The target was a DUF4333 domain-containing protein from Corynebacterium, and the sequence used may be only one domain of it. The binder was an antibody Fv, one heavy-chain and one light-chain variable domain, with each chain numbered sequentially from its own first residue.

Target sequence: MRRRLMPAVLAGTLLVSGLSGCSLFGSSVSQDEVEDIISDKVGEAEDVRCKGDLEGEEDAKQTCAIQREDGDWLEFDIVVTKVDGDTVEFEPEDEQTPLDGEPDY
Starting binder, heavy chain then light chain: VH: QVQLVQSGAEVKKPGASVKVSCKASGYTLLFYAIHWVRQAPGQGLEWMGWIGMFKGKTNYTQMFQGRVTMTRDTSISTAYMEVSRLRSDDTAVYYCARQPLPGFGHNRLDVWGKGTTVTVSS VL: QSALTQPPSASGSPGQSVTISCTGTSSDIGDYDYISWYQQHPGKAPKLMIYEASKRASGVPDRFSGSKSGNTASLTVSGLQAEDEADYYCSSFPDDYTLVFGGGTKLTVL

Backbone model:
């Protein structure tokens, strides 16, 4: 199921440093929304935690961790693969790192 | 290197069952669905269904509903597909292929197993 | 039965361009870019060539290109080479839960 990008609740513009000074990019997907999307897509995970928001820009990355049914945690990155208007598509990268307990974020 | 390794060829009699395995080599399939696609000799590709690797949710095409069972074991990154009550027209190569989980916005089968030949003859 | 229609065959000489069509409904093709193309050589597994209608999969040469217009997707193979001789399948996800394949097109390099 594809989910549409919902604009950030705040009517502000995120400041992201660019190659030629400060520039403003489009909407981001909040940390809570990213966590909910990941949990929904894997079939209701026990817990998902991400380090922060996901920028609504192609190739933007975020680090997250997911709790498996046995209680173990895996850390992984997600990457934005498509931005189409108010829709942001992202996918997990192939590599996952087992964590020794809960993530510290 | 990302690979899906399938179990070896099977020869079965009508009425039997067959179970084919599909294992990720050197990585986990946690965030993927595994699709099963078969191809009878000289024929095109026929989609059978998929299983989500994290929670084991399945979706089968109507033709195989009631005859196919897809399962997985996440601890060994392996998906399984079982067809019961085999008929001679189930003779085919059975492929597994992976997709990023539905709803991550990537609707493609990017890695395929090499196929498992299942021959059903009396 | 396939919901996506492909010509059963296509052909071209080395160095020429060949276009293979894939026609469906608006839910199959027209409304979304969920179209993929797979190449299959005899005795081998299918290989993803194009996804999202026009994106090349990793390692696929730029002489393979995809497009769509209305309810028809197209795969174009330019600079045709002998190893391009294979079967080609389009596919779509008419919804998030189902996959359909076209009937396949046998591409012959003359």

The site on the target combined a greasy patch with charged surroundings. Target Ile38, Val42, Ile66, Phe76 and Pro92 supplied the patch; target Lys41, Glu69, Glu91 and Asp94 lay around it, and the target's N-terminal Met1 and Arg2 lay near the light chain. In the starting model, heavy-chain Phe31, Phe54 and Phe104 covered the patch. Heavy-chain Lys55, Arg98 and Arg108 formed salt bridges with target Glu69, Asp94 and Glu91. Light-chain Tyr32 and Tyr34 lay against target Arg2, and light-chain Asp96 hydrogen-bonded to the backbone of Met1 and Arg2. Both the structures and the binding effects described here were calculated, not measured.

Trial 1 made the replacement L101I in the heavy chain's third loop, CDR-H3. Leu101 had rested against target Val42. In the presence of L101I, predicted binding to the target appeared essentially unaffected, and the baseline stayed as it was. Ile101 still met Val42, though the modelled docking shifted. The two side chains are equally greasy and similar in size, which probably explains the small effect.

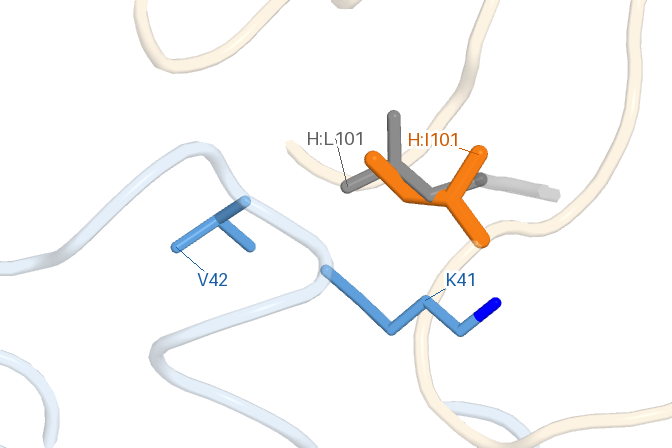
Heavy-chain L101I near target Lys41 and Val42, with the old side chain in gray, the new one in orange and the target in blue. Each close-up shows one of several predicted models, with close polar atoms joined by dashes; the text counts only contacts that most of the models share.

Trial 2 made the replacement F104R, also in CDR-H3. Phe104 had lain over target Ile38, Lys41 and Pro92. With F104R, binding to the target dropped sharply, per model, and the replacement was not carried forward. The model could not place this variant reliably, so no new contacts could be read. A likely reason is that arginine gave up the aromatic surface and brought a positive charge toward Lys41, which is also positive.

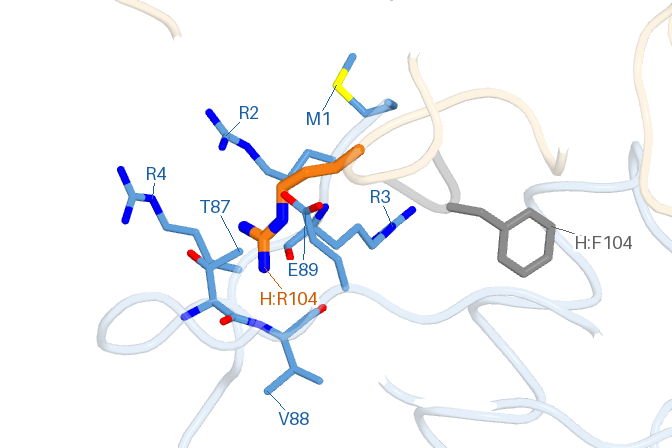
Heavy-chain F104R, with the variant laid onto the earlier design's pose, near target Met1, Arg2, Arg3, Arg4, Thr87, Val88 and Glu89.

Trial 3 made the replacement G105S, next along CDR-H3. Gly105 had held no lasting contact with the target. Introducing G105S into the binder kept its predicted affinity for the target about level, and the baseline was retained. Ser105 made no lasting contact either, although the docking shifted. Serine is small, so a modest effect at a position without contacts seems reasonable.

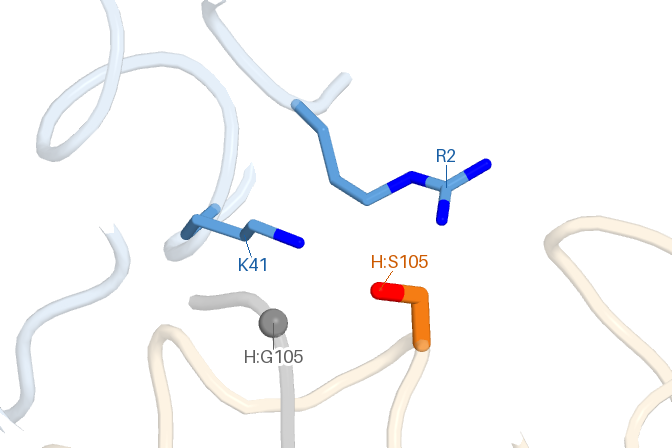
Heavy-chain G105S, with the old binder laid onto the new pose, near target Arg2 and Lys41.

Trial 4 made the replacement P102N in CDR-H3. Pro102 had only grazed target Lys41. With P102N adopted, the target was predicted to be held about equally tightly, so the baseline did not change. Asn102 brushed Lys41, Phe90 and Glu91 without settling firmly on any of them. Elsewhere, heavy-chain Phe54 gained contact with target Arg68, while heavy-chain Phe104 lost Lys41 and Pro92. These gains and losses may have offset one another.

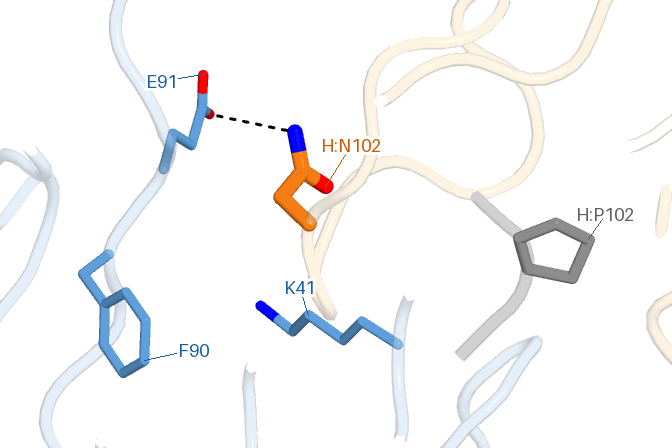
Heavy-chain P102N, with the old binder laid onto the new pose, near target Lys41, Phe90 and Glu91.

Trial 5 turned to the second heavy-chain loop, CDR-H2, with the replacement K55M. Lys55 had touched target Gly43, hydrogen-bonded to the backbone of Glu44 and formed a salt bridge with Glu69. Against the baseline, K55M kept predicted affinity for the target roughly level and was not carried forward. Met55 lay against Gly43 and Glu69 but, being uncharged, could not keep the salt bridge. Heavy-chain Phe54 picked up target Arg68 and let go of Ala45. Methionine's greasy contact may have made up for the lost charge pairing.

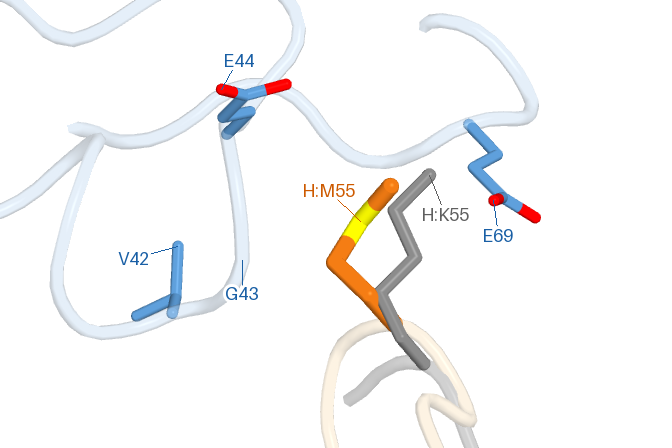
Heavy-chain K55M near target Val42, Gly43, Glu44 and Glu69.

Trial 6 combined two replacements, F31Y in the heavy chain's first loop, CDR-H1, and Y32I in the light chain's first loop, CDR-L1. Heavy-chain Phe31 had reached target Val42, Ile66, Phe76, Pro92 and Gln96; light-chain Tyr32 had lain against target Arg2. Computationally, the binder carrying both bound far less favorably than the baseline, which therefore stood. Neither new side chain could be placed with confidence. Because the two were changed together, the predicted loss could not be assigned to either one.

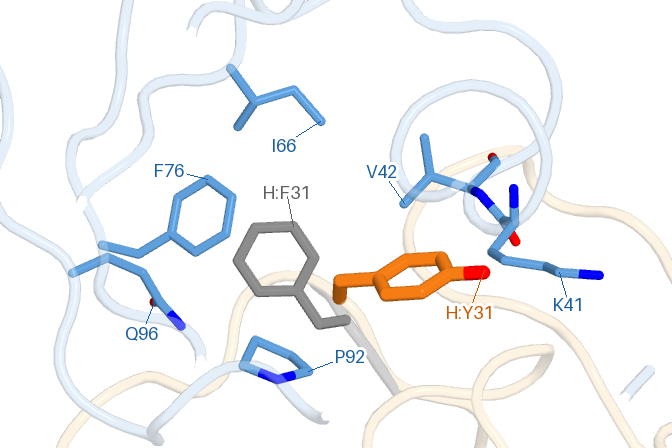
Heavy-chain F31Y, with the variant laid onto the earlier design's pose, near target Lys41, Val42, Ile66, Phe76, Pro92 and Gln96.

Trial 7 made the replacement L109R toward the end of CDR-H3. Leu109 had made no lasting contact with the target. In the presence of L109R, predicted binding to the target appeared enhanced, and the variant became the new baseline. Arg109 made no lasting contact either, and the docking shifted. The contacts did not explain the gain.

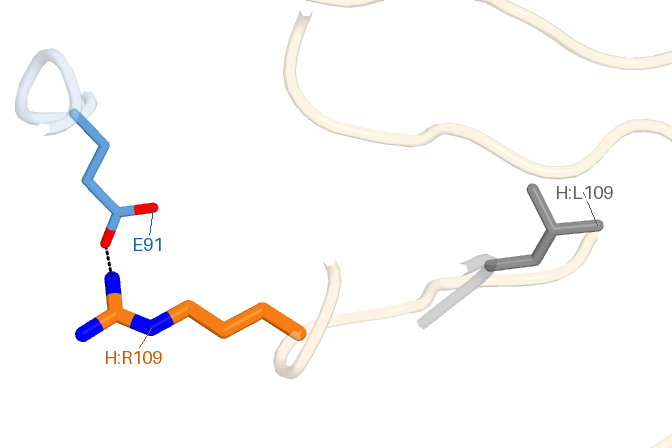
Heavy-chain L109R, with the old binder laid onto the new pose, near target Glu91.

Trial 8 made the replacement P100L, early in CDR-H3, on the binder now carrying Arg109. Pro100 had held nothing steady on the target. With P100L, binding to the target rose, per model, and Leu100 joined the baseline. The new side chain lay against target Glu91 and Pro92 as the docking shifted. Leucine's greasy surface probably suited Pro92, adding contact where there had been none.

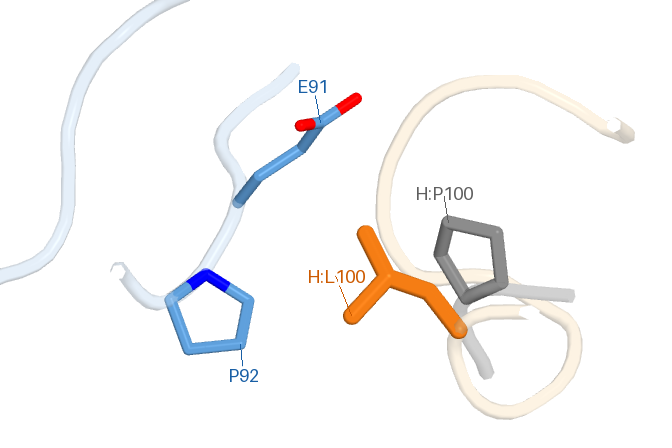
Heavy-chain P100L near target Glu91 and Pro92.

Trial 9 returned to CDR-H1 with the replacement F31V. Phe31 still spanned target Val42, Ile66, Phe76, Pro92 and Gln96. Introducing F31V into the binder lowered its predicted affinity for the target by a wide margin, and Phe31 was kept. No trustworthy placement emerged for the variant. Valine is greasy but much smaller than phenylalanine and not aromatic, so it probably could not cover the same surface.

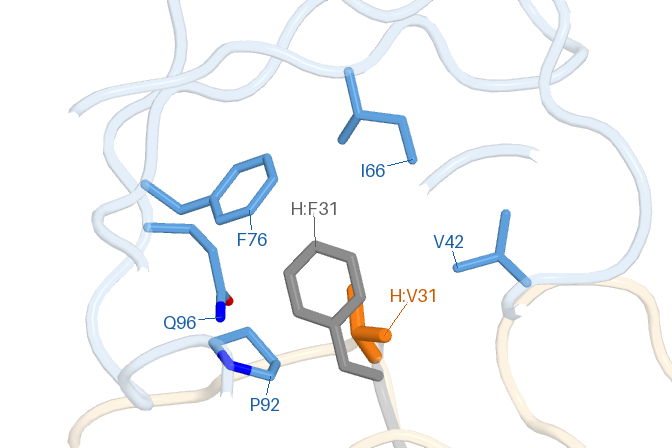
Heavy-chain F31V, with the variant laid onto the earlier design's pose, near target Val42, Ile66, Phe76, Pro92 and Gln96.

Trial 10 made the replacement P102D in CDR-H3. Pro102 had made only slight contact with target Lys41. With P102D adopted, the target was predicted to be held far more weakly, so the baseline kept its proline. Asp102 skimmed target Arg3, Arg4 and Lys41, and heavy-chain Lys55 lost its salt bridge with Glu69. The contacts left the size of the drop unexplained: a negative charge might have been expected to suit those basic residues, and K55M had earlier removed the same salt bridge at no clear predicted cost.

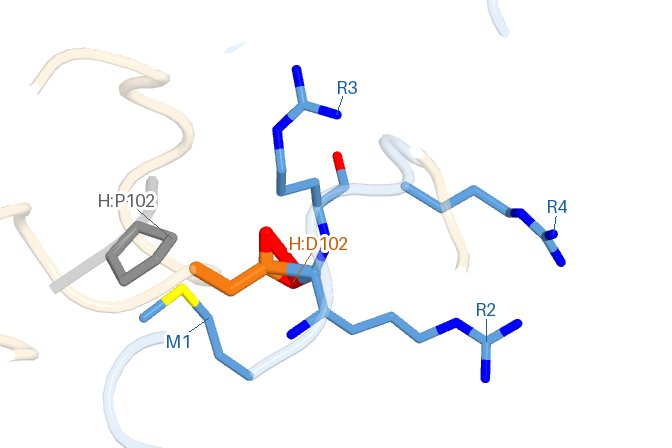
Heavy-chain P102D near target Met1, Arg2, Arg3 and Arg4.

Trial 11 made the replacement F104Q in CDR-H3. In the current baseline, Phe104 covered target Ile38, Lys41, Val42 and Pro92. Against that baseline, F104Q lowered predicted affinity for the target, and it was set aside. Gln104 only brushed target Ala11 and Lys41. Glutamine is polar and lacks an aromatic ring, so it was probably a poor substitute on this greasy surface, in keeping with the earlier arginine result.

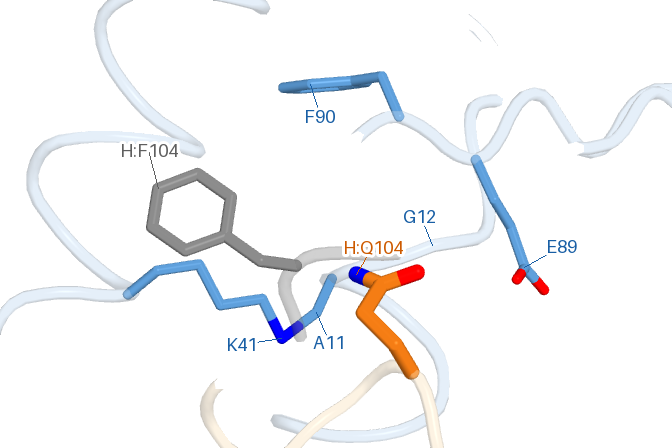
Heavy-chain F104Q, with the old binder laid onto the new pose, near target Ala11, Gly12, Lys41, Glu89 and Phe90.

Trial 12 made the replacement P102I in CDR-H3, where Pro102 had been in slight contact with target Lys41. Computationally, the binder carrying P102I bound favorably compared with the baseline and took its place. Ile102 settled against target Ile38, Lys41, Val42, Phe90 and Pro92, and heavy-chain Phe104 gained Glu89. In exchange, heavy-chain Tyr32 and Arg98 lost their bonds to target Asp94, and heavy-chain Leu101 lost Val42. The broad greasy contact made by isoleucine probably outweighed those losses.

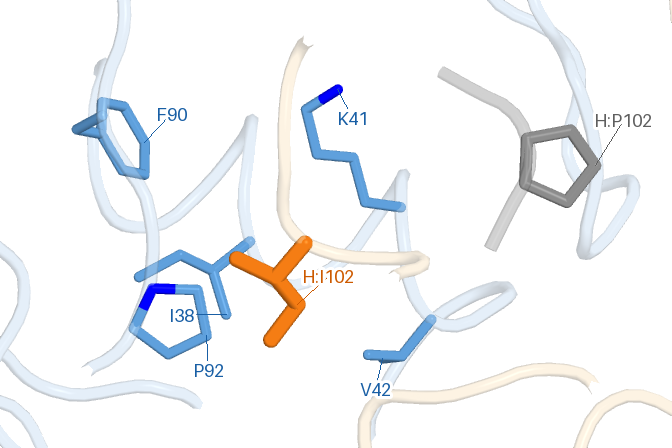
Heavy-chain P102I, with the old binder laid onto the new pose, near target Ile38, Lys41, Val42, Phe90 and Pro92.

Trial 13 made the replacement F31I in CDR-H1. Phe31 had the same five target neighbors as before: Val42, Ile66, Phe76, Pro92 and Gln96. In the presence of F31I, predicted binding to the target appeared greatly diminished, and Phe31 remained in the baseline. Ile31 kept only Pro92. Heavy-chain Leu30 gained target Leu74, and heavy-chain Tyr32 and Arg98 regained Asp94, but these did not rescue the prediction. The smaller, non-aromatic side chain probably left too much of the patch uncovered.

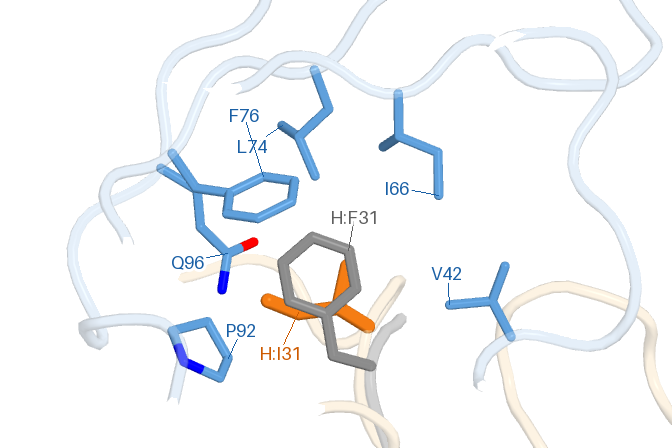
Heavy-chain F31I near target Val42, Ile66, Leu74, Phe76, Pro92 and Gln96.

Trial 14 made the replacement F54W in CDR-H2. Phe54 had touched target Val42, Ala45, Ile66 and Arg68. With F54W, binding to the target dropped, per model, and the baseline was unchanged. Trp54 kept Val42, Ile66 and Arg68 and swapped Ala45 for Gln67. Heavy-chain Ala33 and Trp50 gained target Leu15, heavy-chain Thr74 gained a hydrogen bond to Arg68, and heavy-chain Ile102 lost Lys41. With so many contacts kept or gained, the list did not explain the drop; tryptophan's greater bulk may have fitted less well.

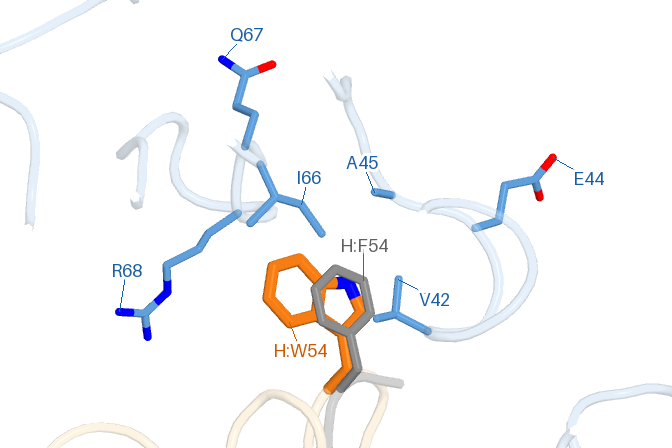
Heavy-chain F54W near target Val42, Glu44, Ala45, Ile66, Gln67 and Arg68.

Trial 15 tested the heavy-chain replacement F31Y without any light-chain change. Phe31 still faced target Val42, Ile66, Phe76, Pro92 and Gln96. Introducing F31Y into the binder lowered its predicted affinity for the target severely, and the baseline stood. Again the variant could not be placed reliably. Tyrosine keeps the ring but adds a polar hydroxyl, which was probably unwelcome against so greasy a patch. In this background F31Y alone was enough for a large predicted loss, while the light-chain Y32I remained untested by itself.

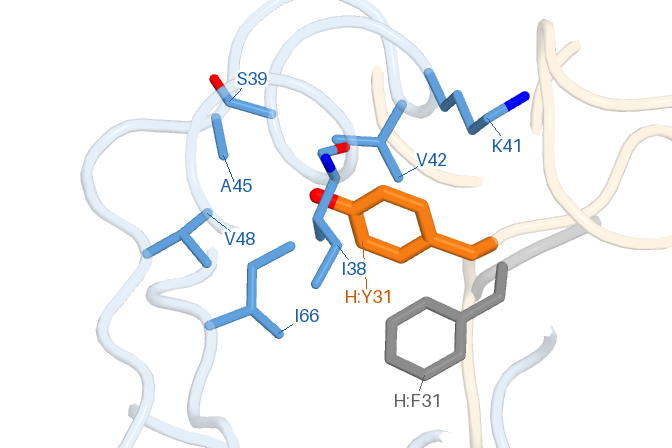
Heavy-chain F31Y, with the variant laid onto the earlier design's pose, near target Ile38, Ser39, Lys41, Val42, Ala45, Val48 and Ile66.

Trial 16 paired two heavy-chain replacements, G52N in CDR-H2 and G105S in CDR-H3. Neither glycine had held a steady contact with the target. With both adopted, the target was predicted to be held more tightly, and the pair entered the baseline. Asn52 hydrogen-bonded to the backbone of target Val42, while Ser105 merely skirted Glu91. Light-chain Asp96 gained a salt bridge with target Arg4, and heavy-chain Ile102 lost Lys41. The new Asn52 bond may have helped, and G105S had been about neutral alone in an earlier background, but the two were not separated here.

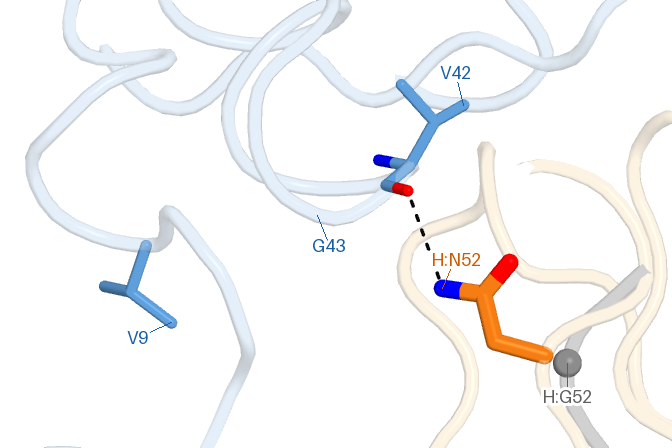
Heavy-chain G52N near target Val9, Val42 and Gly43.

The binder from this last trial was the overall best, predicted to bind far better than the start. It carried heavy-chain G52N, P100L, P102I, G105S and L109R; its light chain was unchanged.

Final binder, heavy chain then light chain: VH: QVQLVQSGAEVKKPGASVKVSCKASGYTLLFYAIHWVRQAPGQGLEWMGWINMFKGKTNYTQMFQGRVTMTRDTSISTAYMEVSRLRSDDTAVYYCARQLLIGFSHNRRDVWGKGTTVTVSS VL: QSALTQPPSASGSPGQSVTISCTGTSSDIGDYDYISWYQQHPGKAPKLMIYEASKRASGVPDRFSGSKSGNTASLTVSGLQAEDEADYYCSSFPDDYTLVFGGGTKLTVL

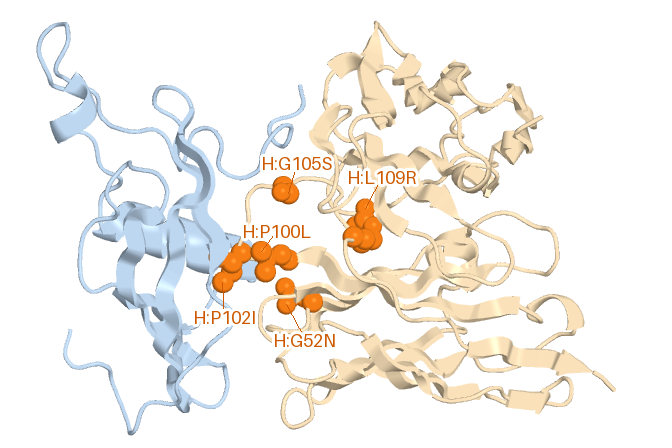
The whole final complex, with the target in pale blue, the binder in pale orange and the side chains that differ from the start as orange spheres.

What this target wanted, as far as the predictions favor anything, was a greasy heavy-chain surface with a few well-placed polar contacts. Position 31 was the strictest: phenylalanine was favored over valine, isoleucine and tyrosine, so the site seemed to want a full-sized aromatic side chain without a hydroxyl. Position 104 also favored phenylalanine, here over arginine and glutamine. At position 54 phenylalanine was preferred to tryptophan, so more bulk was no help.

In CDR-H3, leucine at 100 and isoleucine at 102 were favored over proline, both adding contact at or near target Pro92. At 102, asparagine was about neutral and aspartate strongly disfavored. Leucine and isoleucine looked interchangeable at 101. Arginine at 109 was favored for reasons the contacts did not show.

Among the polar positions, asparagine at 52 offered a hydrogen bond to the backbone of Val42, though its benefit was never separated from that of serine at 105. Lysine at 55 paired with Glu69 in the final model, yet methionine had done about as well earlier, so that charge may not be essential. Heavy-chain Arg108 to Glu91 and light-chain Asp96 to Arg4 matched opposite charges, but neither position was varied. The predictions advise against shrinking or adding polarity to Phe31, replacing Phe104 with a polar or charged side chain, and placing aspartate at 102.